Engineer: How does a nanobody grip a sheet where exposed leucine and tyrosine lie among charged and polar side chains? The target is a GLPGLI family protein from Reichenbachiella.

Target sequence: MKIRVLSFFLLLSISAHAQIDTIVKIEFQSLSRGYYEHISITEDSLVVRKNENRSAEESVNKRALSKKEWKSLLKEFNHVNLESLPVLESPTMKRAYDGARHSSLKVYSTKSFYEHLFDDDNPHTKLQPVMKCIRSIAN

Starting nanobody: QVQLVESGGGLVQPGGRLRLSCAASGFTSPIEMVQWYRQSPGTERELVAAIFSPGGGTDYGDSVKGRFTISRDNAKTTVYLEMNSLKPEDTATYYCSAYASPKLYWGRGTQVTVSS

Modelled complex:
Amino acid sequence: MKIRVLSFFLLLSISAHAQIDTIVKIEFQSLSRGYYEHISITEDSLVVRKNENRSAEESVNKRALSKKEWKSLLKEFNHVNLESLPVLESPTMKRAYDGARHSSLKVYSTKSFYEHLFDDDNPHTKLQPVMKCIRSIAN
Amino acid sequence: QVQLVESGGGLVQPGGRLRLSCAASGFTSPIEMVQWYRQSPGTERELVAAIFSPGGGTDYGDSVKGRFTISRDNAKTTVYLEMNSLKPEDTATYYCSAYASPKLYWGRGTQVTVSS
């Protein structure tokens, strides 16, 4: 009786763990005086919006994202706890006093939304491979 | 619908002061950056000041640093540009812009004239 009750609880626990939190969109954004860049990546699309100092016009570059590119990007999240993103410390705080760009990495999942704030292209060390992959995909 | 409305411009003597306001309405996503630009006829737009949120600080162009102050009210619906020690070269149309991801929005401008 007790052993079978434990086995039943293990099966229920396994079923509950089968509920998967899947990344559906990744956004990188960077802002400074006279500048913004917004990169939006989904399983099938890449959209880059950019406006630079002394430019009057925003550029928008849209293309399909390959399955290989999407898989490569998601692989960089394999060792990242998404719930930790808001509490990961930025390596620097130059944006507060030194004119560095105000950057964010936003991750949208089937269950929730997570955000990490940082300077320039310099997120927390755990996210450096993610940032490099985003830059490689967006050229 | 999104609107940015500048006000507070006018005619002032050299050494005077003005406060410009940029009132935002109709935004459905957070405003992450507000900027002031200025432009005189026959010149390129000059980036004057920016204020970032949340807790992101401020930034100023070299020509106005120490004389101008950008600020925001607690409700974050209005951004101000306090302009002190005004000079004839500060004469321009002043424009507010707001970045609410992923778009940048512009106001229509308010005229500032510094003349003796």

Analyst: It has to cover greasy patches while giving nearby polar groups partners in place of water. All structures and binding effects here are computed, and none is measured. Numbering runs sequentially along each chain, with no antibody scheme.

Engineer: What does the binder substitution p.Tyr99Phe do in CDR3?

Analyst: The predicted effect is negative, so the starting design remains the parent. Binder Tyr99 rests against target Gln29, Leu31 and Tyr36 and hydrogen-bonds to Gln29. Phenylalanine lacks the hydroxyl, which may matter in this setting, but the variant has no reliable pose.

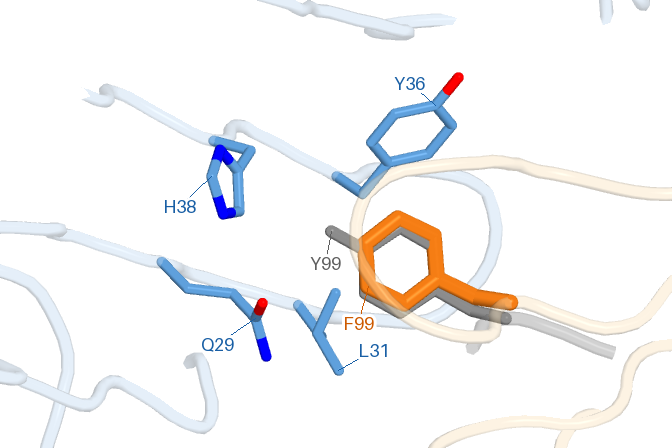
Binder p.Tyr99Phe near target Gln29, Leu31, Tyr36 and His38, with the old side chain gray, the new one orange and target residues blue. In every panel, a dashed line is a polar contact in that particular model; the text goes by what most predictions agree on, which may be fewer bonds.

Engineer: And p.Gly56Asp + p.Tyr99Phe + p.Pro102Gly?

Analyst: This predicted effect is positive, making it the parent. Binder Phe99 lies against target Gln29, Leu31, Tyr36 and now His38, while Gly102 only grazes target His38 and Arg49, where proline packed. Binder Tyr60 gains a backbone hydrogen bond to target Arg33, although binder position 56 loses its bond to target His102 and Ser101 its bond to Gln29. Glycine may let CDR3 resettle, but no single substitution can take the credit.

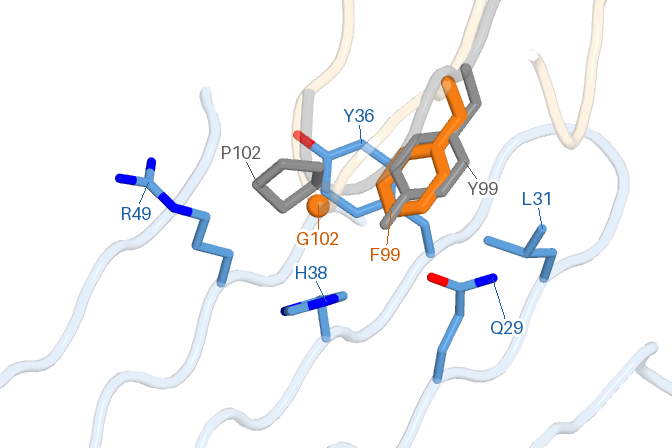
Binder p.Tyr99Phe and p.Pro102Gly near target Gln29, Leu31, Tyr36, His38 and Arg49.

Engineer: What about p.Glu32Leu + p.Gly57Asn + p.Asp59Asn?

Analyst: The predicted effect is strongly negative, with no dependable pose. In the parent, CDR1's Glu32 pairs with target Lys106 and hydrogen-bonds to Gln29, while CDR2's Asp59 pairs with target Arg33. Removing both charges plausibly costs both salt bridges, though the asparagine at binder position 57 could contribute.

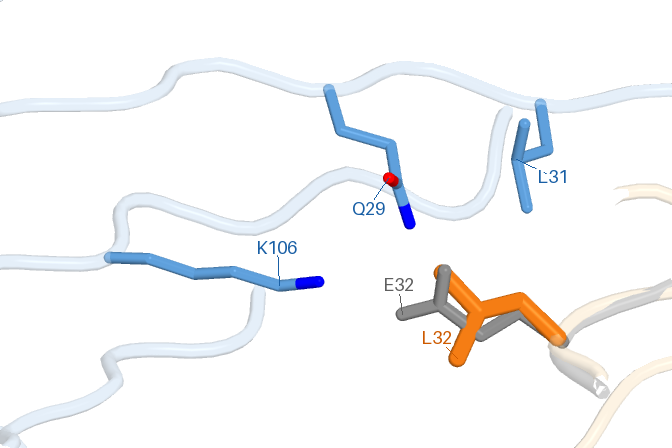
Binder p.Glu32Leu, overlaid on the parent's pose, near target Gln29, Leu31 and Lys106.

Engineer: How does p.Glu32Asp + p.Phe99Tyr + p.Ala100Ser fare?

Analyst: It has a negative predicted effect. Binder Asp32 keeps the links to target Gln29 and Lys106, and position 100 still has no lasting contact. However, binder Tyr99 no longer packs against Gln29, and Tyr60 loses its bond to target Arg33. The responsible substitution is unclear.

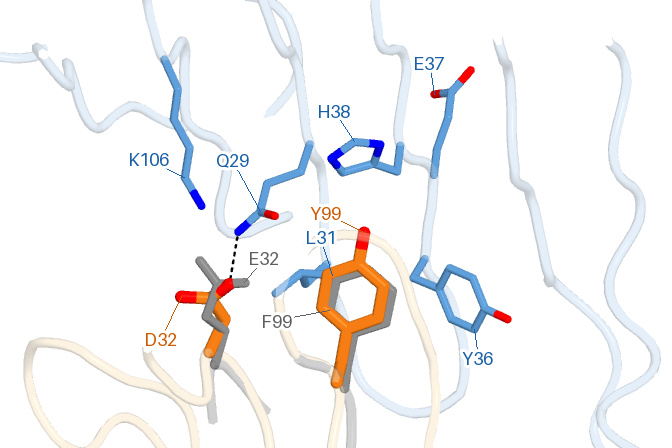
Binder p.Glu32Asp and p.Phe99Tyr near target Gln29, Leu31, Tyr36, His38 and Lys106.

Engineer: Take p.Phe52Gly + p.Asp59Leu + p.Phe99Met.

Analyst: The effect is predicted to be very negative, and the placement is uncertain. The binder gives up Phe52, which covers target Leu31, Ser32 and His102, along with its other ring on Leu31 and an acid facing Arg33. Any of these losses could matter.

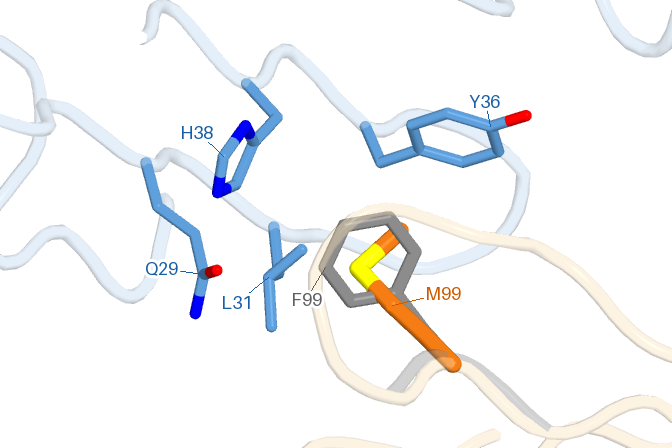
Binder p.Phe99Met, overlaid on the parent's pose, near target Gln29, Leu31, Tyr36 and His38.

Engineer: What happens with p.Gly55Arg in CDR2?

Analyst: Negative is the prediction, without a trustworthy pose. Binder Gly55 has no persistent target contact, so contacts don't explain it. The loop may depend on glycine's backbone freedom.

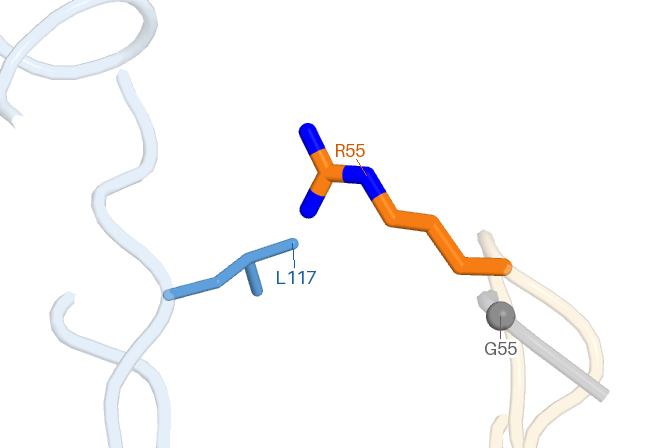
Binder p.Gly55Arg near target Leu117.

Engineer: And next door, p.Pro54Ser?

Analyst: That predicted effect is also negative. Binder Pro54 leans on target Leu117, and the serine variant cannot be placed reliably. Proline probably supplies both a nonpolar surface and loop stiffness.

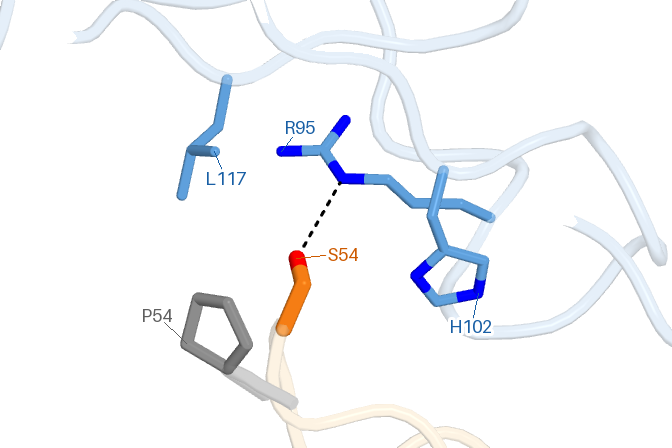
Binder p.Pro54Ser near target Arg95, His102 and Leu117.

Engineer: What does p.Phe52Leu do?

Analyst: It brings a large negative predicted effect and no settled pose. Leucine is still hydrophobic, so the binder probably needs the broad, flat ring to span target Leu31, Ser32 and His102.

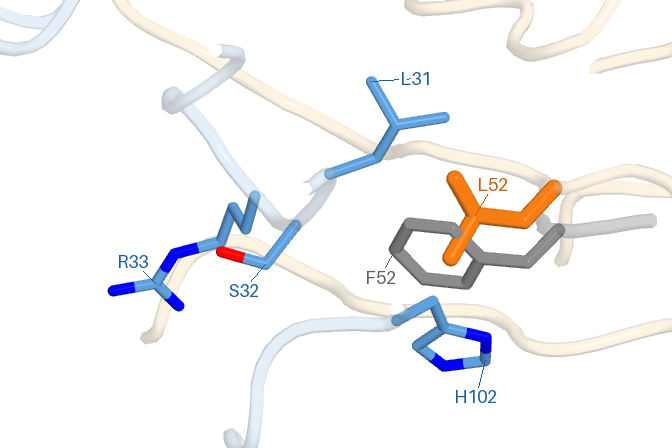
Binder p.Phe52Leu near target Leu31, Ser32, Arg33 and His102.

Engineer: How about p.Gly57Asn + p.Phe99Trp + p.Leu104Gln?

Analyst: The prediction is sharply negative, with the docking unresolved. Binder Phe99 and Leu104 both press on target Tyr36 in the parent. Tryptophan may crowd that patch, glutamine makes it more polar, and asparagine adds bulk near target His102, but their effects can't be separated.

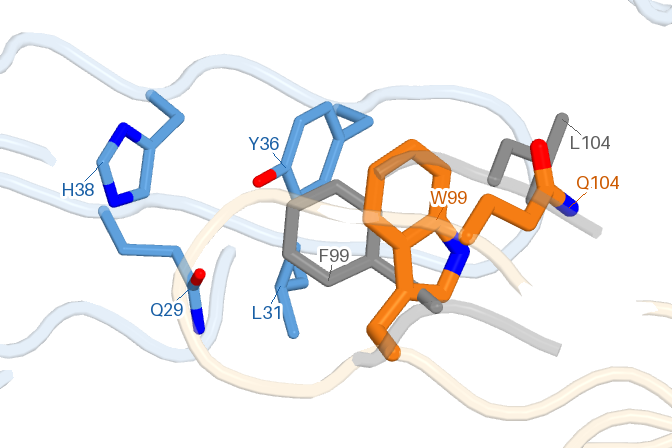
Binder p.Phe99Trp and p.Leu104Gln near target Gln29, Leu31, Tyr36 and His38.

Engineer: And p.Gly102Tyr in CDR3?

Analyst: Its predicted effect is heavily negative. Binder Gly102 just brushes target His38 and Arg49, and with tyrosine no credible pose emerges. The loop may lack room for a ring or need glycine's flexibility.

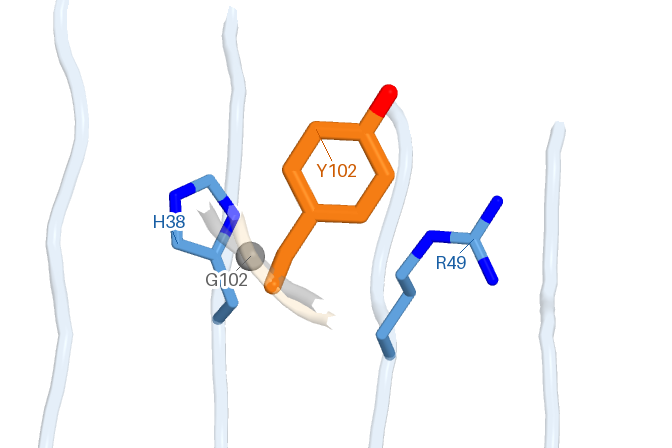
Binder p.Gly102Tyr near target His38 and Arg49.

Engineer: What comes of p.Glu32His?

Analyst: A strongly negative predicted effect, with the binder's position in doubt. Binder Glu32 sits near the like-charged target Glu115, but any relief seems outweighed, since histidine cannot replace its salt bridge to Lys106.

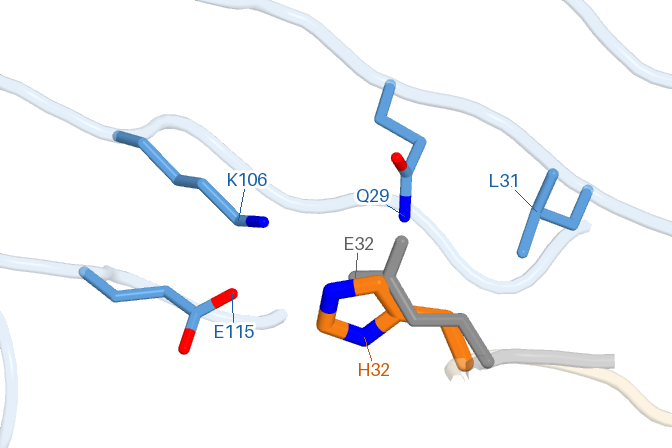
Binder p.Glu32His near target Gln29, Leu31, Lys106 and Glu115.

Engineer: What about p.Leu104Met in CDR3?

Analyst: The predicted effect is positive, and this variant becomes the parent. Binder Met104 lies against target Tyr36, as leucine does. A flexible, sulfur-bearing chain may fit the ring better, though the contacts alone don't show why.

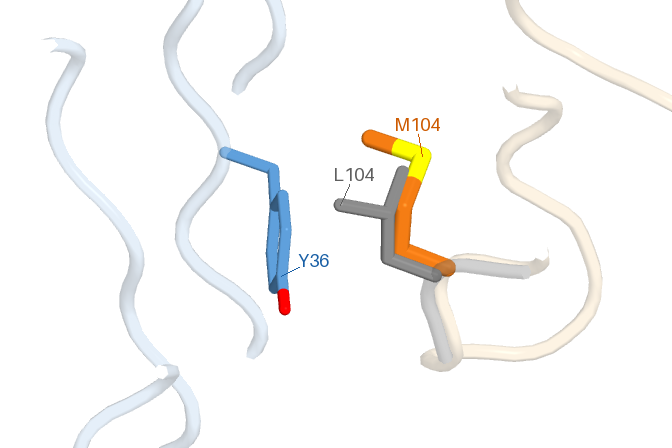
Binder p.Leu104Met near target Tyr36.

Engineer: And p.Gly102Leu?

Analyst: Here the prediction is very negative. Binder Leu102 does pack against target His38, but Phe99 loses that contact, and binder Met33 parts from target Ser32. Together with the tyrosine variant, this suggests that bulk here disturbs the surrounding fit.

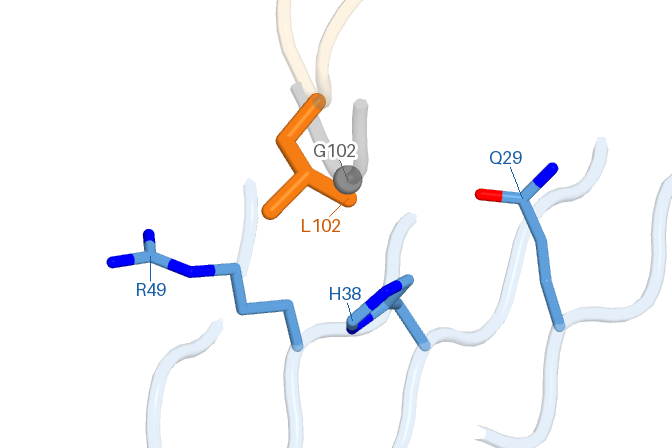
Binder p.Gly102Leu near target Gln29, His38 and Arg49.

Engineer: How does p.Glu32Ser compare?

Analyst: The predicted effect is negative and large, leaving no convincing pose. Serine can hydrogen-bond, but it is short and neutral. As with histidine, the likely cost is the binder's charge pairing with target Lys106.

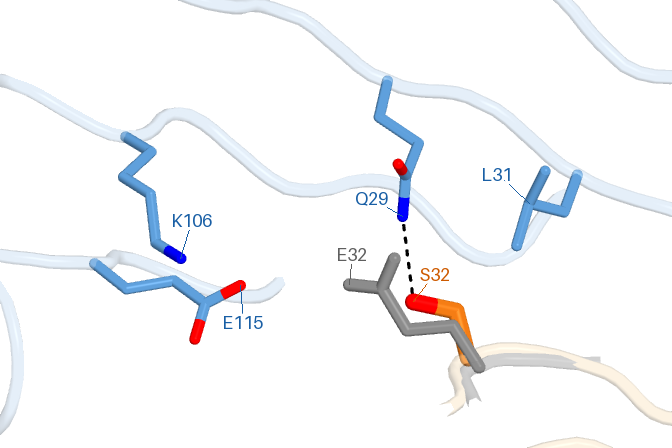
Binder p.Glu32Ser near target Gln29, Leu31, Lys106 and Glu115.

Engineer: What does p.Gly57Ala do in CDR2?

Analyst: It has a positive predicted effect and is carried forward. Binder Gly57 scarcely reaches target His102, whereas alanine rests against Ala96 in a target helix. The added methyl probably fills a small nonpolar gap.

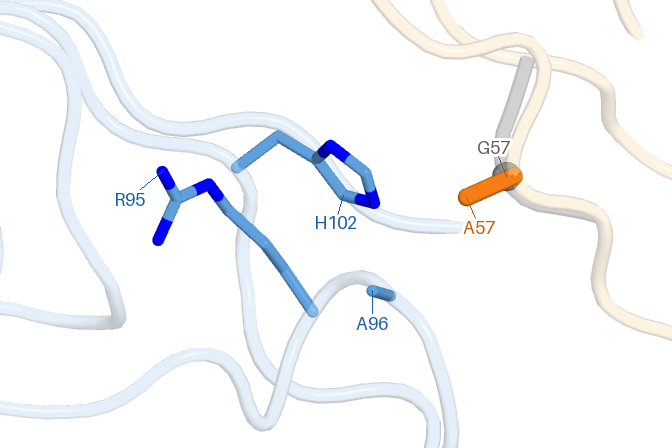
Binder p.Gly57Ala near target Arg95, Ala96 and His102.

Engineer: Which design comes out best overall?

Analyst: The one carrying p.Gly56Asp + p.Gly57Ala + p.Tyr99Phe + p.Pro102Gly + p.Leu104Met. Its predicted effect relative to the start is strongly positive, although the modelled interface is only moderately certain.

Final sequence: QVQLVESGGGLVQPGGRLRLSCAASGFTSPIEMVQWYRQSPGTERELVAAIFSPGDATDYGDSVKGRFTISRDNAKTTVYLEMNSLKPEDTATYYCSAFASGKMYWGRGTQVTVSS

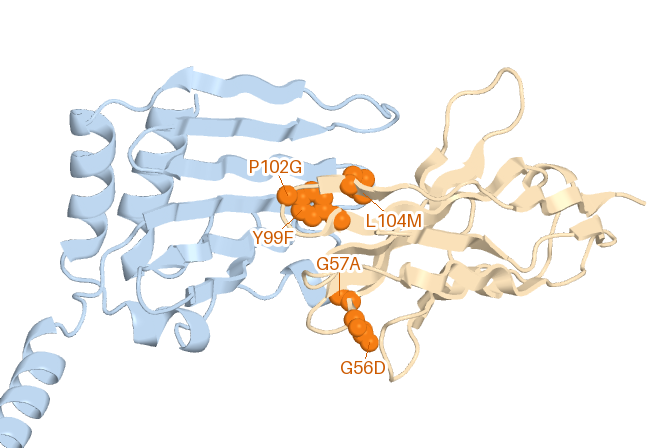
The final complex, with the target pale blue, the binder pale orange and side chains that differ from the start as orange spheres.

Engineer: So what does this target want from a binder?

Analyst: The predictions favor a nonpolar center with acids around it. Binder Phe52 and Phe99 cover target Leu31 and its neighbors, the latter favored only alongside Asp56 and Gly102. Binder Met104 meets target Tyr36, Pro54 meets Leu117, and little Ala57 meets Ala96.

Binder position 32 appears to need an acid facing target Lys106. Binder Asp59 pairs with target Arg33, and framework Glu44 with target Arg54, though neither is tested alone. Framework Leu47 and Tyr60 add backbone hydrogen bonds to target Arg33.

On the binder, the predictions argue against losing the charge at 32, the ring at 52 or the proline at 54, and against bulky side chains at 55 or 102.